Mutational analysis of a nanobody against a tautomerase cis-CaaD-like domain-containing protein

Target, from an Acidimicrobiaceae bacterium: MPFYHAIVRPEVLAPADREALSKDVTNVHCDVTGAPRTFVHVLYTVDDANRLPDDIDVLYRANIRSGRTTEQKAELTTRLQNATAERTSASASRVAIHIEETEASFVMEGGSLLPEPGSPEEEAWKALDT

Starting binder, a 123-residue nanobody (VHH): QVQLQESGGGLVQAGGSLRLSCTTSGLTINEAVISWFRQAPGEEREFVGAIEYILGDTDYADSVKGRFTISRDNAKNTFYLQMNSLKTEDTAVYYCAASTVISNYRPEDYDYWGQGTQVTVSS

Backbone model:
């Protein structure tokens, strides 16, 4: 965790470009939050059912730990919009980010409890940067 | 600035129907959810239902499932709560609210609130 689910309008993002976009999403998340890159996950779904409204090309459903500040969430949003616009045919204004917050106490990762933001356990967890 | 205004409240007999409106301004693609809450006198605000702003998926409190439906009209910037098969326990002030975050639908997670509209269900 965190977990980013990108719902993408058909032909907005070539499958071959998912790796580059995923690295950008990972870098944005880690720069804003300090999380290790290894634990950032990106899932892609193509909107074949045409559920996205006509003015949206990409929707991220971002599940992140609770305890991020309003400023961090706003920065995540802006930087994800810009990074996505650089990698896809979407303009930033057509990229939406909806954040879901999950308390770290409800998350197990690799068999261990996810640390709270700002805790001593988080510093050890960040040192796992792999 | 996001602004929300409820309307359509009133007095209705049990078993009846009522449609509430939430007229919105200033919503952006970054708003994640529009929700209805209600509050009876002396009680805390209670989640009624939600609609995800972009995909339109809806979720409802168990107490209203099958009776209440949320919908939207993009041309009017308006969200609706259709309330059918009303019961006296549905009597409350109804609020619409907006948040950039989807969580457990706790009132404290919502940044923007309307002023509320009274619904009274008589037996």
């Amino acid at each position: 965790m965190p977990f980013y689910h990108a719902i993408v309008r058909p032909e907005v993002l070539a499958p071959a470009d998912r790796e580059a976009l995923s690295k950008d999403v990972t870098n944005v998340h880690c720069d804003v939050t300090g999380a290790p890159r290894t634990f950032v996950h990106v899932l892609y779904t193509v909107d074949d059912a045409n559920r996205l409204p006509d003015d949206i090309d990409v929707l991220y459903r971002a599940n992140i730990r609770s305890g991020r500040t309003t400023e961090q969430k706003a920065e995540l949003t802006t930087r994800l919009q810009n990074a996505t616009a650089e990698r896809t045919s979407a303009s930033a204004s057509r990229v939406a980010i909806h954040i879901e917050e999950t308390e770290a106490s409800f998350v197990m990762e690799g068999g261990s409890l996810l640390p709270e933001p700002g805790s001593p356990e988080e510093e050890a967890w960040k040192a796992l940067d792999t | 600035q996001v602004q929300l205004q409820e309307s359509g409240g009133g007095l209705v007999q049990a078993g009846g129907s009522l449609r509430l409106s939430c007229t919105t301004s200033g919503l952006t693609i970054n708003e994640a959810v529009i929700s209805w809450f209600r509050q009876a006198p002396g009680e805390e605000r209670e989640f009624v239902g939600a609609i995800e702003y972009i995909l339109g998926d809806t979720d409802y409190a168990d107490s209203v499932k099958g009776r209440f439906t949320i919908s939207r009209d993009n041309a009017k910037n308006t969200f609706y709560l259709q309330m059918n098969s009303l019961k006296t326990e549905d009597t409350a002030v109804y609020y619409c609210a907006a948040s950039t975050v989807i969580s457990n639908y706790r009132p404290e997670d919502y940044d923007y609130w309307g002023q509320g509209t009274q619904v009274t269900v008589s037996s």

The site centred on a target strand carrying Ala96, His98, Ile99, Glu100 and Glu101. Of the binder's three binding loops, CDR1 lay against Ala96 and His98 and reached Gln81 in a helix, while CDR3 paired with the strand's backbone. CDR2 covered an adjacent patch, where Pro53, Ile56 and Leu59 offered nonpolar surface and Arg51 and Arg61 supplied positive charge.

All structures and binding outcomes described here were computed, not measured. Each trial was compared with its parent, the best design up to that point. Numbering is sequential along each chain and follows no antibody scheme.

Trial 1. Asp57Glu lengthened a CDR2 side chain that formed salt bridges with target Arg51 and Arg61. The variant was predicted to bind about as well as the parent, which was retained. Glu57 made the same bridges, suggesting that the flexible arginines could accommodate either length of acid.

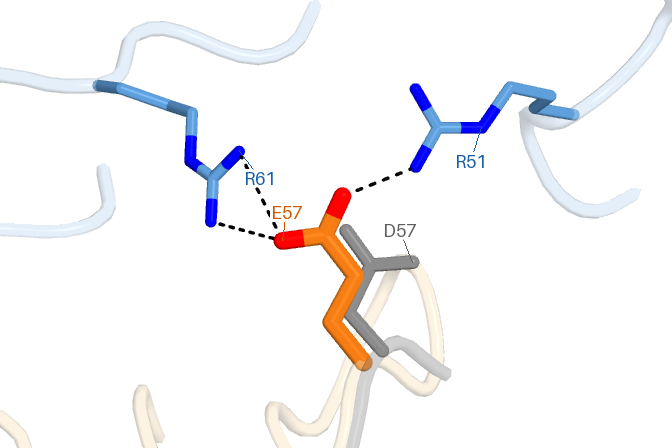
Binder Asp57Glu is shown with the old side chain in gray, the new one in orange, and target Arg51 and Arg61 in blue. Only one of the repeated predictions is pictured each time, with dashes for its possible hydrogen bonds; the discussion ignores those that don't recur across predictions.

Trial 2. Val101Lys put a positive charge in CDR3, where valine had rested against target Ile99 and Glu101. Predicted binding weakened, and the mutation was dropped. Lys101 could not be placed reliably, although repulsion from nearby target Lys73 was a possible cause.

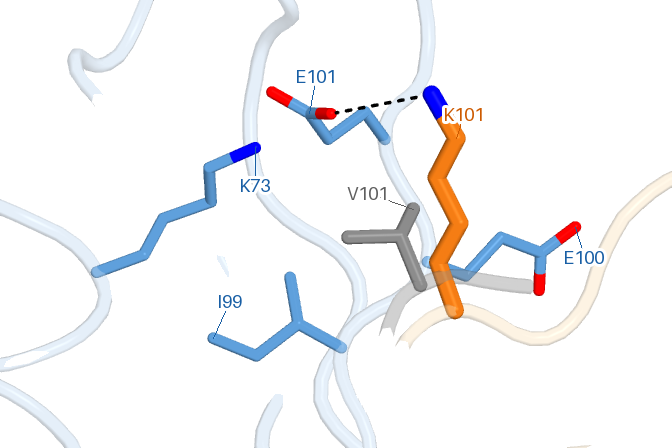
Binder Val101Lys is shown with target Lys73, Ile99, Glu100 and Glu101.

Trial 3. Ile54Gly removed a CDR2 side chain that contacted target Pro53, Ile56, Leu59 and His98. The modelled grip on the target was tighter than before, and this variant became the parent. Gly54 only grazed the target, and binder Leu55 lost its contact with target Leu59. However, binder Tyr53 gained a hydrogen bond to target Asp55 and settled against Ile56 and His98. The space or backbone freedom provided by glycine probably allowed the neighbouring tyrosine to engage.

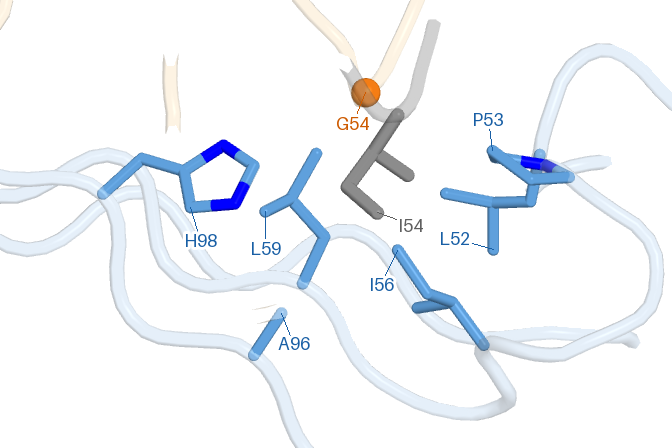
Binder Ile54Gly is shown with target Pro53, Ile56, Leu59 and His98.

Trial 4. Ile102Leu altered a CDR3 residue whose backbone was hydrogen-bonded to that of target Ile99. Predicted affinity held, and the parent was kept. Leu102 preserved the bond, as might be expected of a main-chain interaction, and added contact with target Glu100 without evident benefit.

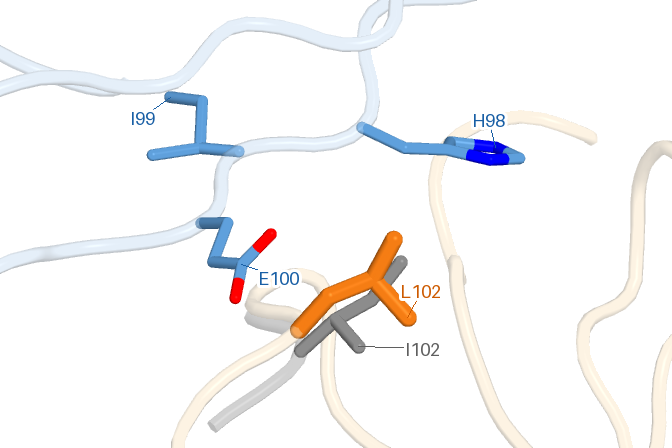
Binder Ile102Leu is shown with target His98, Ile99 and Glu100.

Trial 5. Glu52Asp/Gly54Phe shortened the CDR2 acid paired with target Arg61 and added a ring where glycine had skimmed target Arg51, Pro53, Leu59 and His98. Computed binding was far worse than that of the parent, and the pair was discarded. Neither new residue had a well-defined position. A shortened reach to Arg61 or crowding by phenylalanine could have contributed, but their effects were not separated.

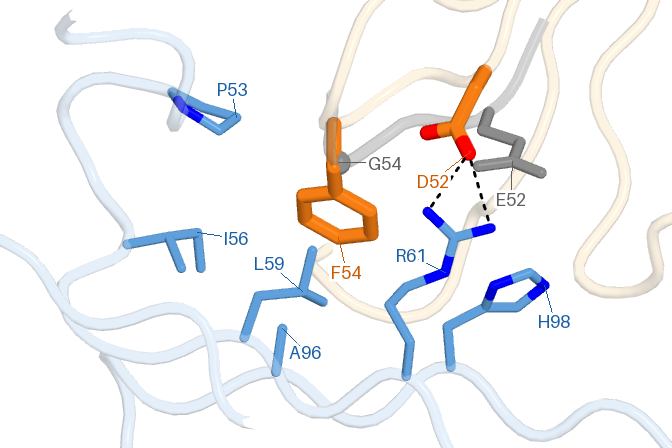
Binder Glu52Asp/Gly54Phe is shown with target Pro53, Ile56, Leu59, Arg61 and His98.

Trial 6. Gly54Ser introduced a small polar side chain at the same lightly contacting binder position. It was expected to lower affinity and was not adopted. The placement of Ser54 was uncertain. Since both serine and isoleucine fared worse than glycine, the loop may have needed either very close clearance or a backbone shape that glycine adopts most easily.

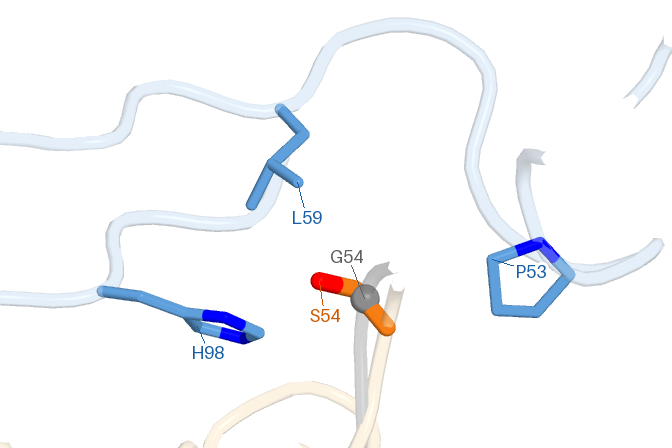
Binder Gly54Ser is shown with target Pro53, Leu59 and His98.

Trial 7. Leu55Asn replaced a CDR2 leucine lying against target Arg51 with a polar amide. The variant was predicted to bind worse than the parent, so leucine stayed. The model did not settle on a position for Asn55. Leucine can cover the aliphatic stem of an arginine, and asparagine plausibly did this less well.

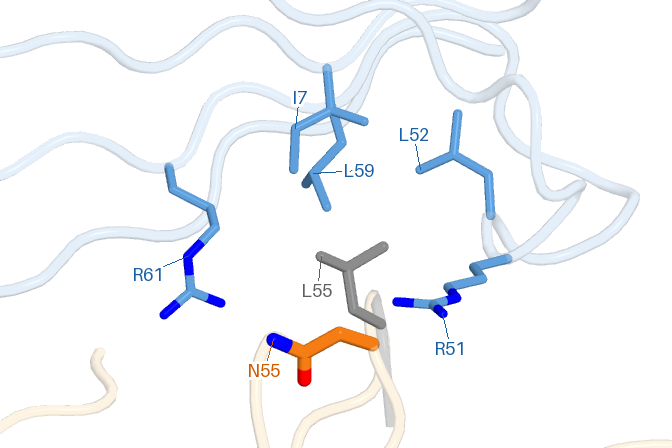
Binder Leu55Asn is shown with target Ile7, Arg51, Leu52, Leu59 and Arg61.

Trial 8. Ile29Met/Asn30Tyr changed adjacent CDR1 residues. Ile29 had nestled against target Asp55, Ile56, Arg94, Val95 and Ala96, with a backbone hydrogen bond to His98, while Asn30 had hydrogen-bonded to target Gln81. Predicted binding weakened greatly, and the parent was retained. Neither replacement could be located with confidence. Disruption of the isoleucine's extensive fit was one possibility, but the bulky tyrosine could also have been responsible.

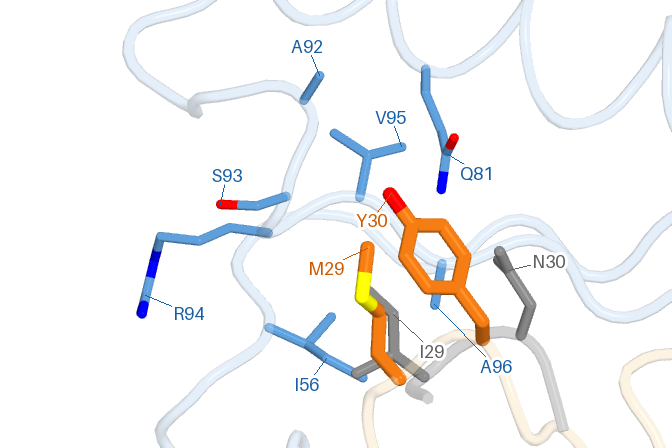
Binder Ile29Met/Asn30Tyr is shown with target Ile56, Gln81, Arg94, Val95 and Ala96.

Trial 9. Val101Ile enlarged the CDR3 valine, which in this parent contacted target Glu101. The modelled grip was neither clearly tighter nor looser, and valine was kept. Ile101 only brushed target Lys73, Ile99 and Glu101, so the extra carbon apparently buried little useful surface.

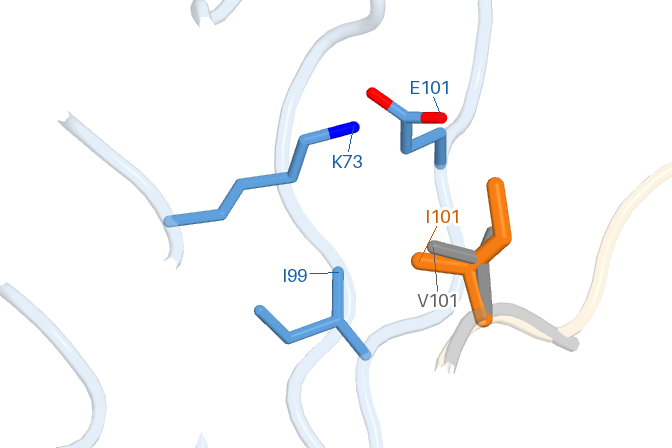
Binder Val101Ile is shown with target Lys73, Ile99 and Glu101.

Trial 10. Val101Glu replaced the same valine, next to target Glu101, with an acid. Predicted affinity held, leaving the parent in place. The new glutamate lay against target Lys73 and formed a salt bridge with it, but also approached the like charge of target Glu101. Binder Asn30 lost its hydrogen bond to target Gln81. These gains and costs may have cancelled.

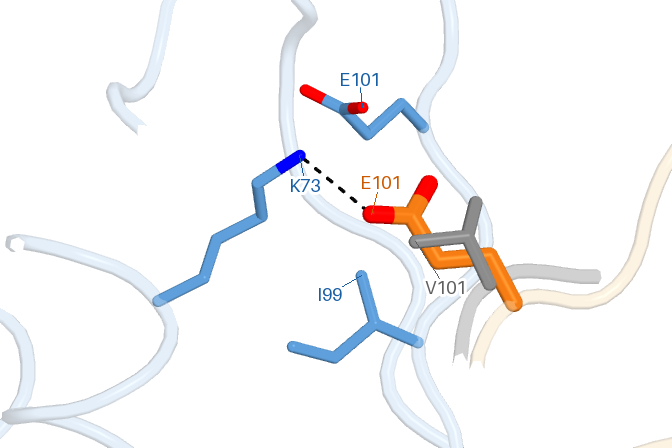
Binder Val101Glu is shown with target Lys73, Ile99 and Glu101.

Trial 11. Ala32Tyr/Gly54Trp substituted large aromatics for the CDR1 alanine resting on target His98 and the CDR2 glycine grazing His98, Arg51, Pro53 and Leu59. Computed binding was far worse than that of the parent, and both mutations were dropped. Neither ring was reliably positioned. Crowding around His98 seemed likely, although neither mutation could be blamed individually.

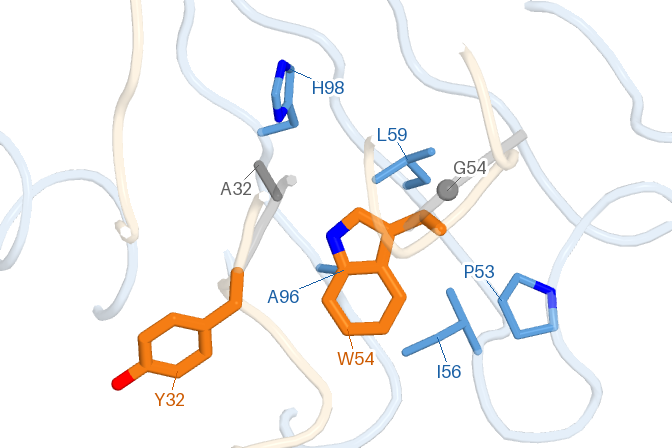
Binder Ala32Tyr/Gly54Trp is shown with target Pro53, Ile56, Leu59, Ala96 and His98.

Trial 12. Asn30Lys exchanged the CDR1 amide bonded to target Gln81 for a long, positively charged side chain. It was expected to lower affinity and was not carried forward. Lys30 found no stable partner on the target. Because the Gln81 bond had disappeared without a net penalty in trial 10, the length or charge of lysine may also have mattered.

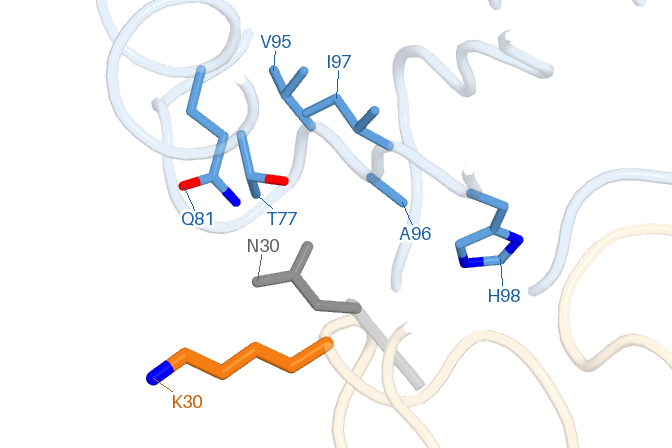
Binder Asn30Lys is shown with target Thr77, Gln81 and Val95 through His98.

Trial 13. Val101Leu/Ile102Leu changed the CDR3 residues that touched target Glu101 and paired with the target Ile99 backbone, respectively. The variant was predicted to bind better and became the parent. Leu101 lay against target Ile99, while Leu102 kept the backbone bond and contacted target His98 and Glu100. Binder Asn30 again lost its bond to target Gln81. Since Ile102Leu alone had been neutral, the gain appeared to require Leu101, alone or with its neighbour, perhaps through a closer fit along the strand.

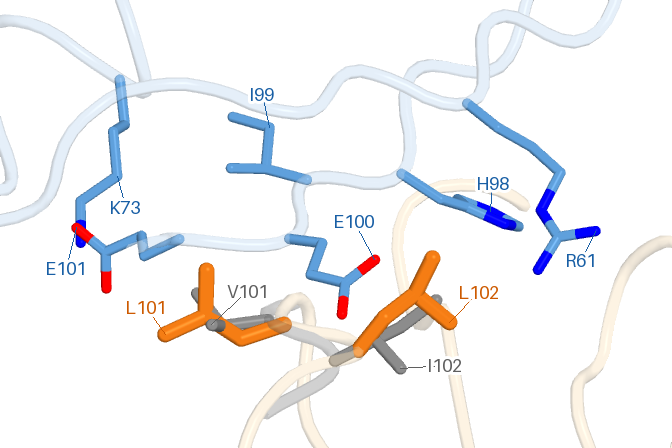
Binder Val101Leu/Ile102Leu is shown with target Arg61, Lys73 and His98 through Glu101.

Trial 14. Ser103Gly removed a CDR3 side chain that had no persistent contact with the target. Predicted binding improved, and the variant became the parent. Gly103 made only a glancing contact with target Glu100, too little to explain the result. Added backbone freedom may have helped the adjacent leucines to seat.

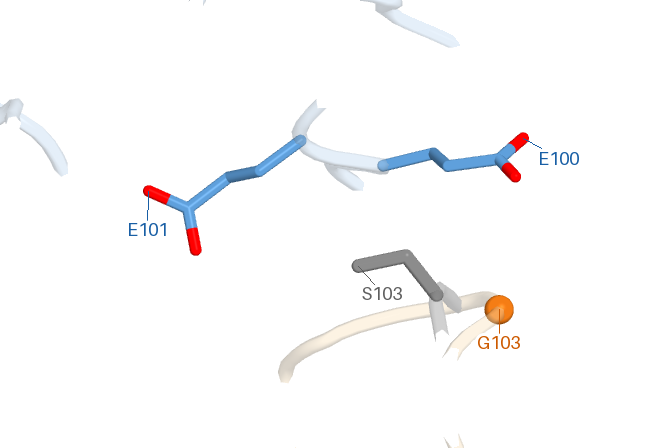
Binder Ser103Gly is shown with target Glu100 and Glu101.

Trial 15. Tyr53Phe deleted the hydroxyl of the CDR2 tyrosine, which lay against target Pro53, Asp55 and Ile56 and hydrogen-bonded to Asp55. The modelled grip was looser than before, and tyrosine was retained. Phe53 merely brushed target Pro53 and His98. Binder Ile29 also lost contact with target Asp55, although binder Glu31 gained a backbone hydrogen bond to target His98. The hydroxyl probably anchored the ring against the target loop.

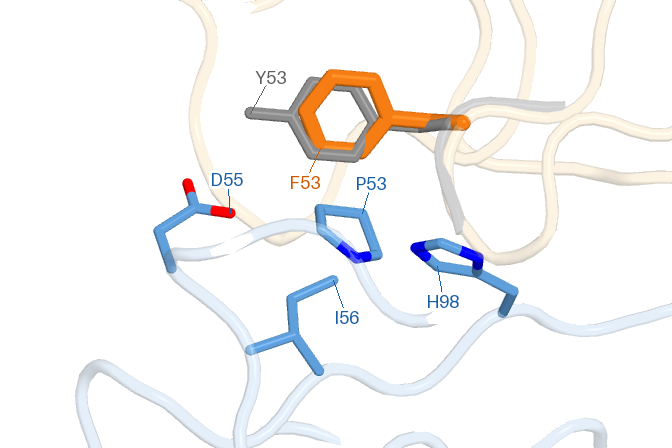
Binder Tyr53Phe is shown with target Pro53, Asp55, Ile56 and His98.

Trial 16. Asn30Ser shortened a CDR1 residue that by now only skimmed target Thr77, Gln81 and His98. Predicted affinity held, and the parent was kept. Ser30 retained just a light touch on His98. With the Gln81 hydrogen bond already absent, there was presumably little to lose.

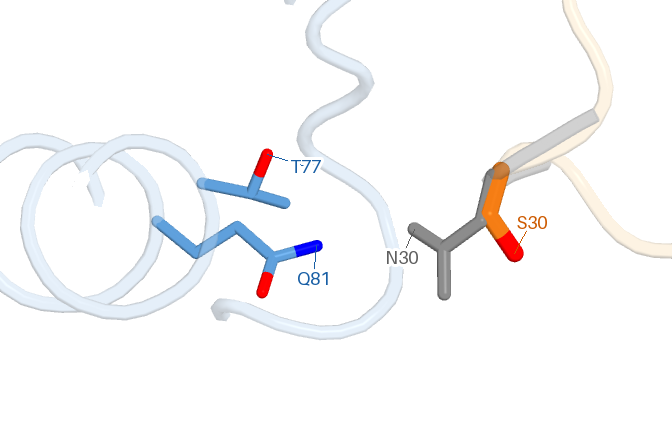
Binder Asn30Ser is shown with target Thr77 and Gln81.

Trial 17. Asp57Asn neutralised the CDR2 acid that formed a salt bridge with target Arg51. Computed binding was on par with that of the parent, which was retained. Asn57 hydrogen-bonded to the same arginine, suggesting that a neutral polar partner was sufficient there.

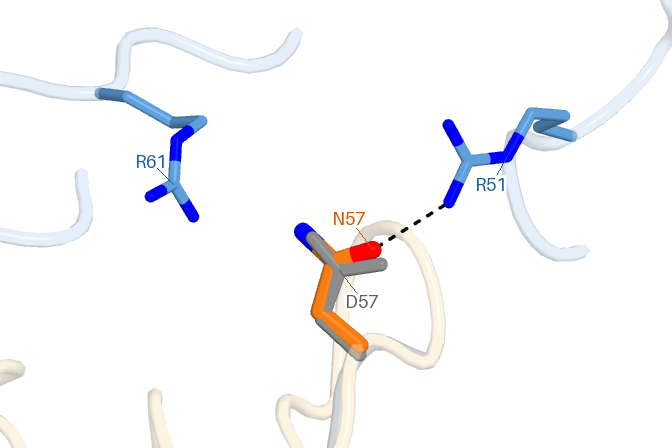
Binder Asp57Asn is shown with target Arg51 and Arg61.

The best design overall came from trial 14 and carried Ile54Gly/Val101Leu/Ile102Leu/Ser103Gly. It was predicted to bind far better than the starting nanobody, and its interface was modelled with moderate confidence.

Final binder: QVQLQESGGGLVQAGGSLRLSCTTSGLTINEAVISWFRQAPGEEREFVGAIEYGLGDTDYADSVKGRFTISRDNAKNTFYLQMNSLKTEDTAVYYCAASTLLGNYRPEDYDYWGQGTQVTVSS

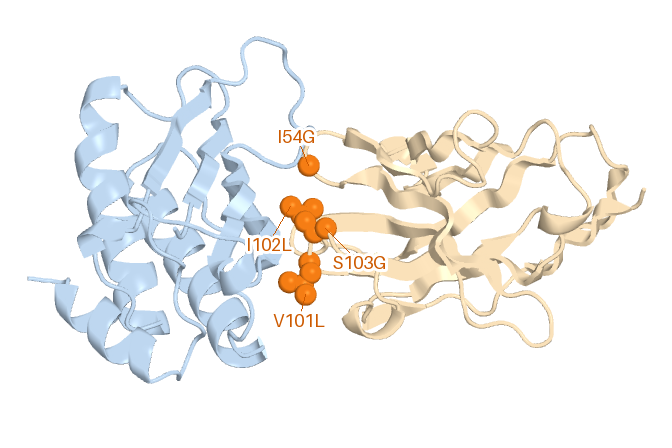
The whole final complex is shown with the target in pale blue, the binder in pale orange, and side chains that differ from the start as orange spheres.

Taken together, the predictions favoured a binder that fitted closely around target His98 and its strand. In CDR1, branched, nonpolar Ile29 made broad contact and small Ala32 rested on His98, although neither was mutated alone. In CDR3, the preferred arrangement was leucine at both 101 and 102, backbone pairing with target Ile99, and glycine at 103. In CDR2, the predictions favoured Tyr53 with its hydroxyl bonded to target Asp55, glycine at 54, and nonpolar Leu55, which finally lay against target Ile7, Arg51, Leu52 and Leu59. Binder Glu52 supplied an acid for target Arg61, whereas position 57 accepted aspartate, glutamate or asparagine opposite target Arg51.

The predictions disfavoured a side chain at binder position 54, a polar amide at 55, loss of the Tyr53 hydroxyl, and lysine at 30 or 101. The largest predicted losses came from paired mutations that included a new aromatic ring at 30, 32 or 54. Extra bulk or an added salt bridge did not ensure a gain, while two of the three gains came from removing a side chain beside residues that carried the interface.